Engineer: The target is ribosomal silencing factor RsfS from Bacteroidota: MQGQNKPGDIINCIIEGIKEKKGEEIVKLDLKNLEQAVTDYFIICHANSNRQVDAIADHVEKNLRKQYQEHVLHKEGTSQAEWILLDYANIVVHVFKKDVRNTYKLEELWGDGELTRISDLKEQE

The starting minibinder is: MSERDKELLEIFKEALEIAKEEGKSPRERLREVLYLLVRALLNGEVGDDYEAFRRELKEIIRSQ

Backbone model:
């Protein structure tokens, strides 16, 4: 059952869920090249309000559960919704309020990972 | 760094050592530190000099 879920499919489901709730500046950080890595991937985004942060995280969790039967192993930050962490073992999702993301610069702490920015597709403008 | 920041770093080091004694892998130990970090930051437990705190934490992580 879960052994059939490919990391790329899970990552794509997360990214689409973020986009559906208008999460901004989506980044995938590939950590597999590091000798001592907390996980294989971080998926990072932000939103402008606590309510939107919560909505994004909740939507991502719901989509993964319904579409792939992937259940979050651990969550942090849901009560404050300034930084929500969703742990899916080899993928950890971080949903930030924008100012909190800019303050803590999580990407820099894990510094040598391979960063991919997920651009919004420009539909026409 | 404040004395509180230094005490927090010692708590992270101790958590890593306990996890190591429990037989947890480096990845598992770092995962626990990530959770503790998020909690500490959201609870306002890191003081004024976050840059210094982050540099020290990065060194602790690299030592795993």
């Amino acid at each position: 059952m879960q052994g059939q879920n490919k990391p790329g499919d899970i990552i794509n489901c997360i990214i689409e869920g973020i986009k559906e709730k208008k999460g901004e500046e989506i980044v995938k950080l590939d950590l597999k090249n590091l000798e001592q890595a907390v996980t294989d991937y971080f998926i990072i985004c932000h939103a402008n309000s606590n309510r939107q942060v919560d909505a994004i995280a909740d939507h991502v969790e719901k989509n993964l559960r319904k579409q792939y039967q992937e259940h979050v192993l651990h969550k942090e930050g849901t009560s404050q919704a300034e930084w929500i962490l969703l742990d899916y073992a080899n993928i950890v999702v971080h949903v930030f309020k924008k100012d909190v993301r800019n303050t803590y610069k999580l990407e820099e702490l894990w510094g040598d990972g391979e960063l991919t920015r997920i651009s919004d597709l420009k539909e026409q403008e | 760094m404040s004395e509180r920041d230094k005490e927090l770093l010692e708590i992270f080091k101790e958590a890593l050592e306990i996890a190591k004694e429990e037989g947890k892998s480096p990845r598992e130990r770092l995962r626990e530190v990530l959770y503790l970090l998020v909690r500490a930051l959201l609870n306002g437990e890191v003081g004024d000099d976050y840059e210094a705190f982050r540099r020290e934490l990065k060194e602790i992580i690299r030592s795993q």

Where do they meet?

Analyst: Binder helix 2 crosses target strands bearing F42, W83, L85 and the acidic E76 and D87, and reaches the Q36–D40 loop. Helix 3 meets the target around Y104–W110. All structures and outcomes here are computed predictions, untested by experiment.

Engineer: What does Q64→S do? That terminal glutamine only grazes target Q36.

Analyst: It is predicted to be neutral, so the starting design remains the incumbent. Serine also grazes Q36, suggesting the tail contributes little.

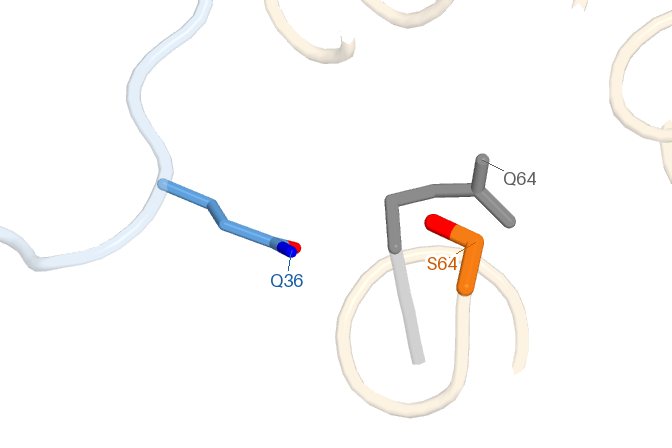
Q64→S beside target Q36, with the old side chain gray, the new one orange and target residues blue. Here and below, any dashes link polar atoms that lie close in one sampled model; the text goes by what most predictions agree on, which may be fewer bonds.

Engineer: And Y35→H/V46→F? Y35 lies against target H74, E76, L85 and D87, hydrogen-bonding to the last; loop residue V46 has no steady contact.

Analyst: The mutant ranks lower. Histidine keeps the hydrogen bond but loses packing against E76 and D87, while binder R27 and R31 each lose a bond to the target backbone. The smaller ring may cover too little, though either mutation could be responsible.

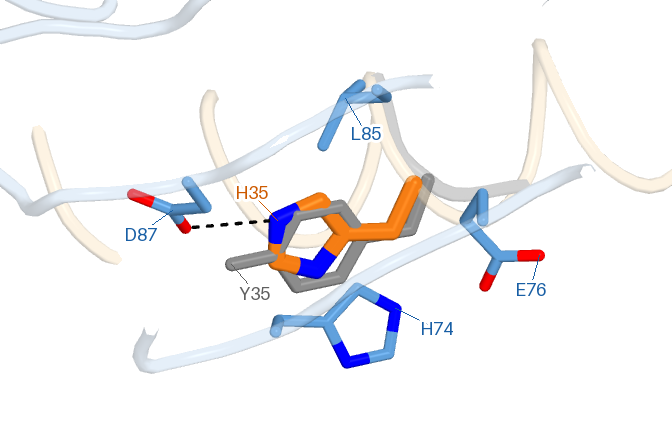
Y35→H with target H74, E76, L85 and D87.

Engineer: What about L34→H/V38→I in helix 2? L34 nestles among target V38, F42, L85 and H94; the binder's own V38 touches target E76 and W83.

Analyst: That is a predicted loss. Histidine only skims the pocket, and isoleucine contacts target W83 and L85. A polar ring probably suits this greasy pocket poorly, but its effect isn't isolated.

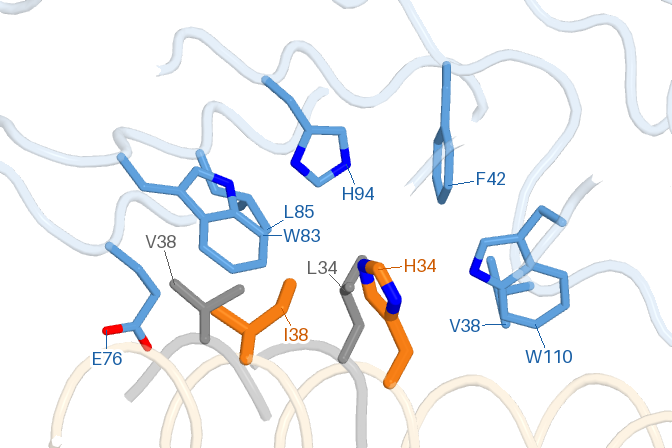
L34→H/V38→I with target V38, F42, W83, L85 and H94.

Engineer: Suppose Y35→E alone replaces the ring spanning target H74, E76, L85 and D87?

Analyst: It is predicted to weaken binding. Glutamate packs only against H74 and brings negative charge near D87, so lost coverage and repulsion are the likely causes.

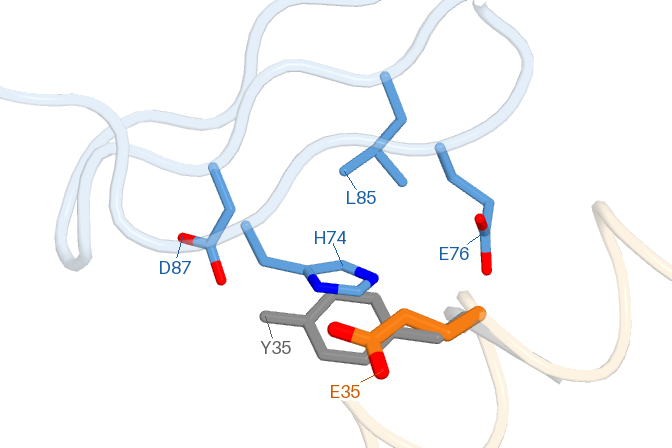
Y35→E with target H74, E76, L85 and D87.

Engineer: How does L41→F/L42→P fare? Both helix 2 leucines touch target W83, and L41 also reaches target Y104.

Analyst: It ranks about level. Phenylalanine contacts Y104 and adds a backbone hydrogen bond to it; proline brushes target Q80 and E82. Binder L37 takes over against W83, perhaps compensating.

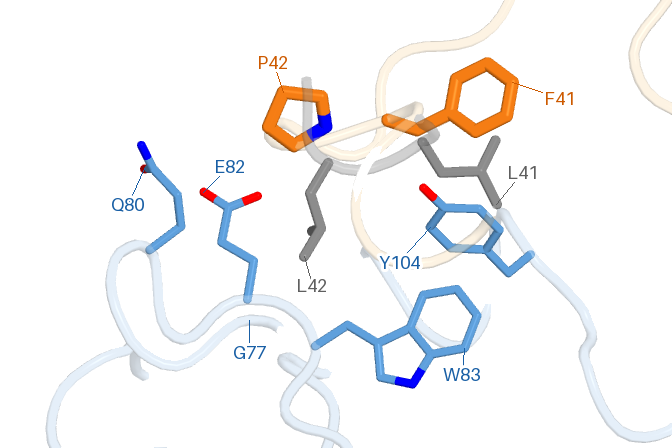
L41→F/L42→P with target Q80, E82, W83 and Y104.

Engineer: In helix 3, I61 rests on target L109 and W110. What happens with I61→V?

Analyst: The ranking hardly moves. Valine retains only a glancing contact with W110, so full packing here seems dispensable.

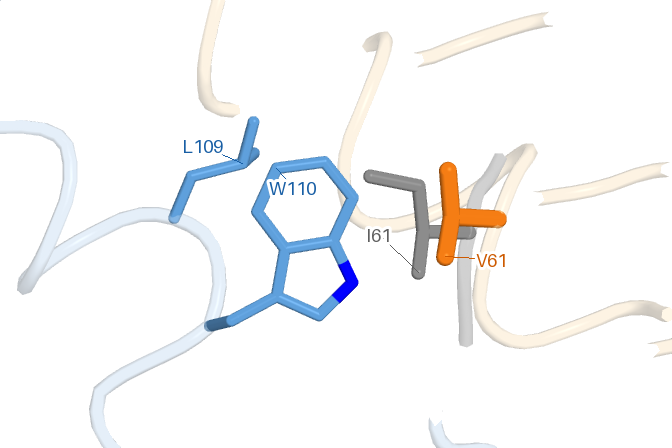
I61→V with target L109 and W110.

Engineer: And R27→K/K58→L? R27, in helix 2, forms a salt bridge with target D40, bonds to the A37 backbone and lies along V38 and T39 in that loop. K58, in helix 3, bonds to target E108's backbone.

Analyst: The pair is predicted to be neutral. Lysine keeps only the salt bridge, and leucine trades the hydrogen bond for contact with target L109. Retaining positive charge at 27 may be enough.

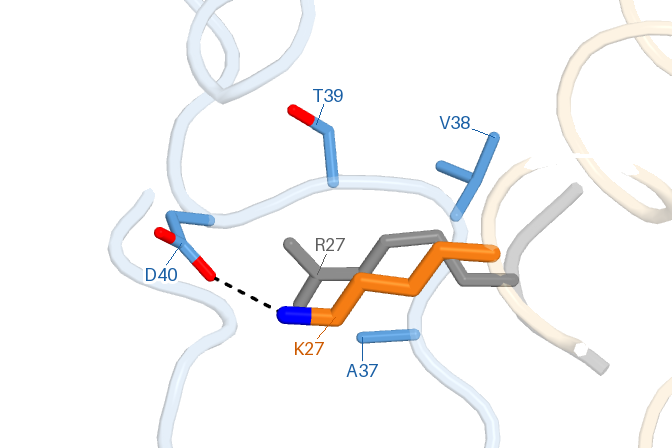
R27→K with target A37, V38, T39 and D40.

Engineer: What of L57→D/I61→W? In helix 3, L57 brushes target L109, and I61 contacts both L109 and W110.

Analyst: It ranks far lower. The mutant cannot be placed reliably, so no contacts explain the result. Charge beside a hydrophobic patch and an oversized ring are both plausible causes.

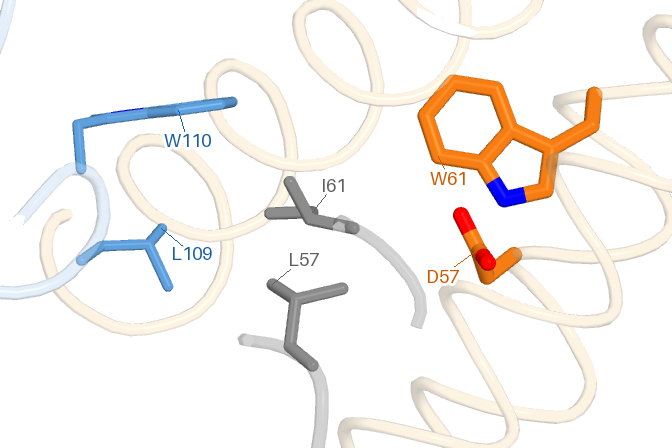
L57→D/I61→W laid onto the incumbent's pose, with target L109 and W110.

Engineer: How about L41→A, where leucine touches target W83 and Y104?

Analyst: It ranks higher and becomes the incumbent. Alanine keeps both contacts, binder L37 reaches W83, and binder L42 moves to target Q80 and E82. A smaller, helix-favoring residue may let its neighbors settle better.

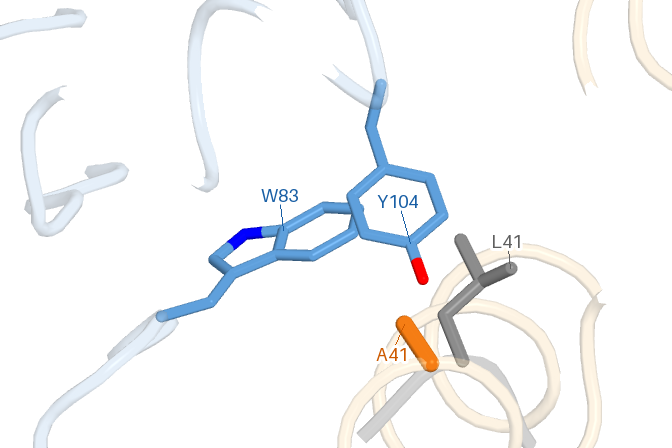
L41→A with target W83 and Y104.

Engineer: With L42 now against target Q80 and E82, what does L42→K do?

Analyst: There is no appreciable predicted change. Lysine keeps Q80 but forms no salt bridge with E82, and the position appears tolerant.

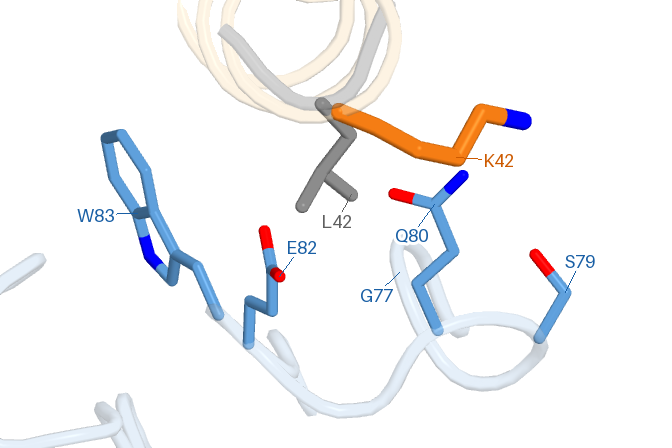
L42→K with target Q80, E82 and W83.

Engineer: And L34→A/Y50→R? L34 sits among target F42, L85 and H94. Y50, in helix 3, touches target T103 and Y104 and bonds to the latter's backbone.

Analyst: The predicted loss is large. The binder shifts, alanine merely grazes target W110, and arginine keeps only T103. Emptying the hydrophobic pocket is a likely cause, though arginine may contribute.

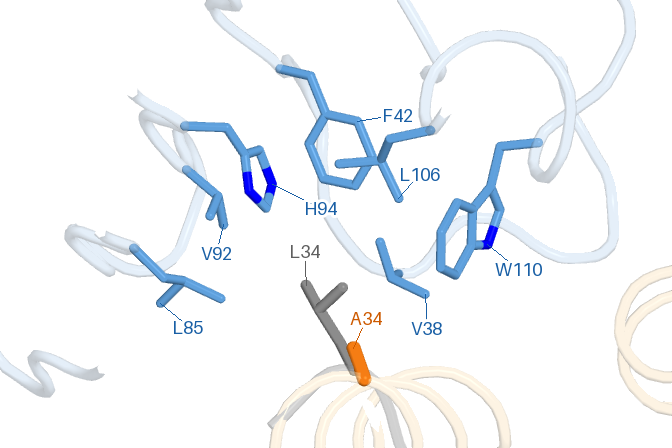
L34→A with target F42, L85, H94 and W110.

Engineer: What about A41→I/K58→L? A41 contacts target W83 and Y104; K58 bonds to target E108's backbone and touches L109 beside it.

Analyst: This ranks alongside the incumbent, which stays. Isoleucine keeps both contacts and leucine keeps L109, while binder L37 and L42 lose their recently acquired packing. So neither that packing nor smallness at 41 seems essential.

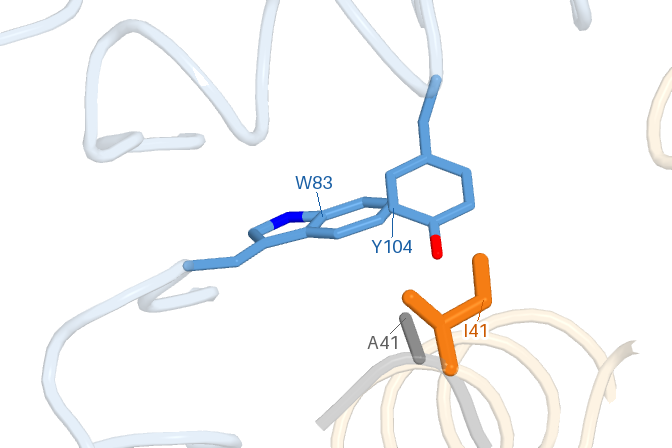
A41→I with target W83 and Y104.

Engineer: And R27→F/V46→A? R27 still engages target A37 through D40, and V46 now touches target Y104.

Analyst: The pair is predicted to be strongly deleterious. Phenylalanine lies along the loop without the salt bridge or hydrogen bond; alanine makes a backbone hydrogen bond to Y104. Since lysine is tolerated at 27, lost charge is the likelier cause, though the mutations aren't separated.

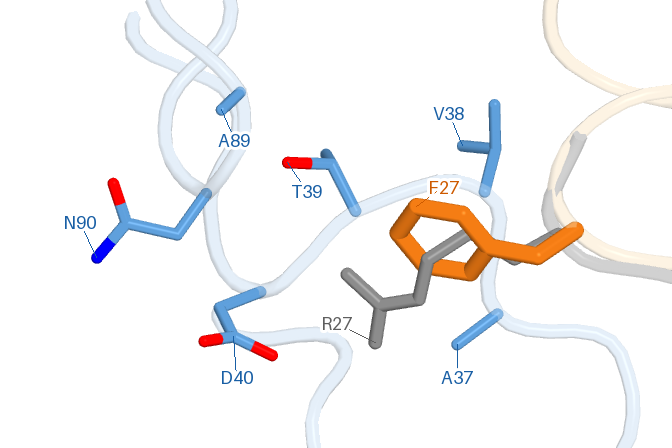
R27→F with target A37, V38, T39 and D40.

Engineer: How does Y50→I/R54→N fare? Y50 contacts target T103 and Y104. R54, a helical turn later, touches target E108 and L109, forming a salt bridge with E108 while sitting near target K105.

Analyst: It is predicted to strengthen binding, and both mutations carry forward. Isoleucine keeps the packing but loses tyrosine's bond to the Y104 backbone; asparagine now bonds there and still touches L109. Relief of repulsion from K105 may outweigh the lost salt bridge, but credit belongs to the pair.

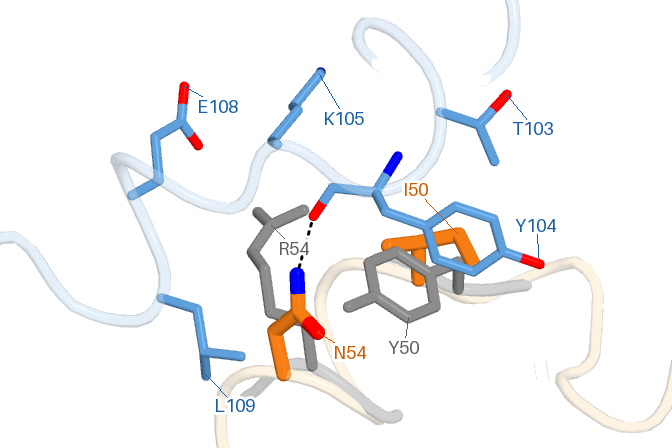
Y50→I/R54→N with target T103, Y104, K105, E108 and L109.

Engineer: What about L8→V/K58→R? L8, in helix 1, has no lasting target contact; K58 bonds to target E108's backbone.

Analyst: A predicted gain makes this the incumbent. Arginine keeps that bond, and valine makes no steady contact. Binder V46 gains a backbone hydrogen bond to target Y104, while binder R27 loses its bond to target A37. These contacts don't clearly explain the gain.

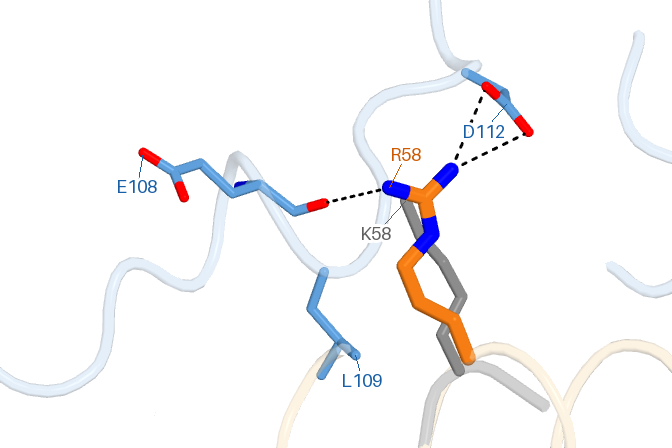
K58→R with target E108, L109 and D112.

Engineer: And Y35→H/V38→I? Y35 covers target H74, E76 and L85 and bonds to D87; binder V38 touches target E76, W83 and L85.

Analyst: The mutant ranks far lower. Isoleucine keeps valine's partners, and histidine keeps the D87 bond but loses E76. Binder R27 and R31 also lose hydrogen bonds, to target N90 and V38 respectively. Tyrosine's reach probably matters, although isoleucine also appears only in lower-ranking mutants.

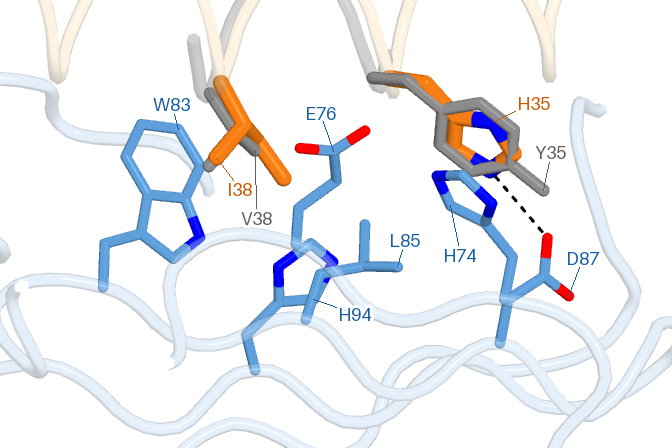
Y35→H/V38→I with target H74, E76, W83, L85 and D87.

Engineer: Which design is best overall?

Analyst: The one carrying L8→V/L41→A/Y50→I/R54→N/K58→R, which ranks far higher than the start and has a confidently predicted interface: MSERDKEVLEIFKEALEIAKEEGKSPRERLREVLYLLVRAALNGEVGDDIEAFNRELREIIRSQ

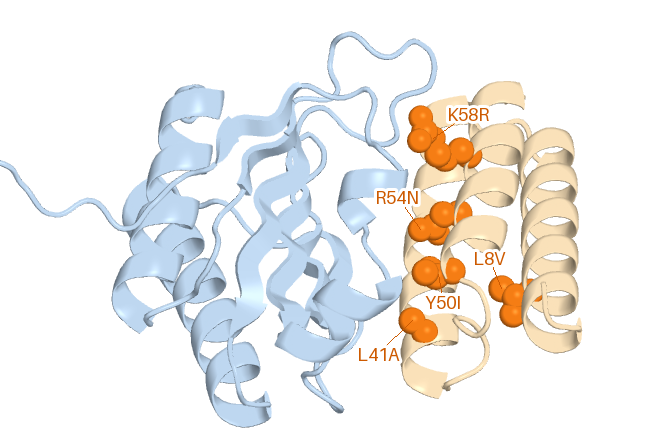
The final complex, with the target pale blue, the binder pale orange and side chains that differ from the start as orange spheres.

Engineer: What does this target want from a binder?

Analyst: The predictions favor an interface carried by helix 2: leucine at 34 in the pocket of target F42, L85 and H94, tyrosine at 35 reaching target E76 and D87, and positive charge at 27 facing target D40. Binder R31 and R39 add salt bridges to target D87 and E76, though neither is mutated here. Alanine suits 41, with larger hydrophobic residues tolerated in paired mutations.

On helix 3, they favor isoleucine at 50 together with a neutral hydrogen-bonding residue at 54, near target Y104 and K105. Arginine at 58 is favored alongside valine at 8, while positions 42 and 64 look permissive. They argue against acid at 35 and, on evidence from paired mutations, against histidine at 34 or 35, alanine at 34, phenylalanine at 27, and aspartate at 57 with tryptophan at 61.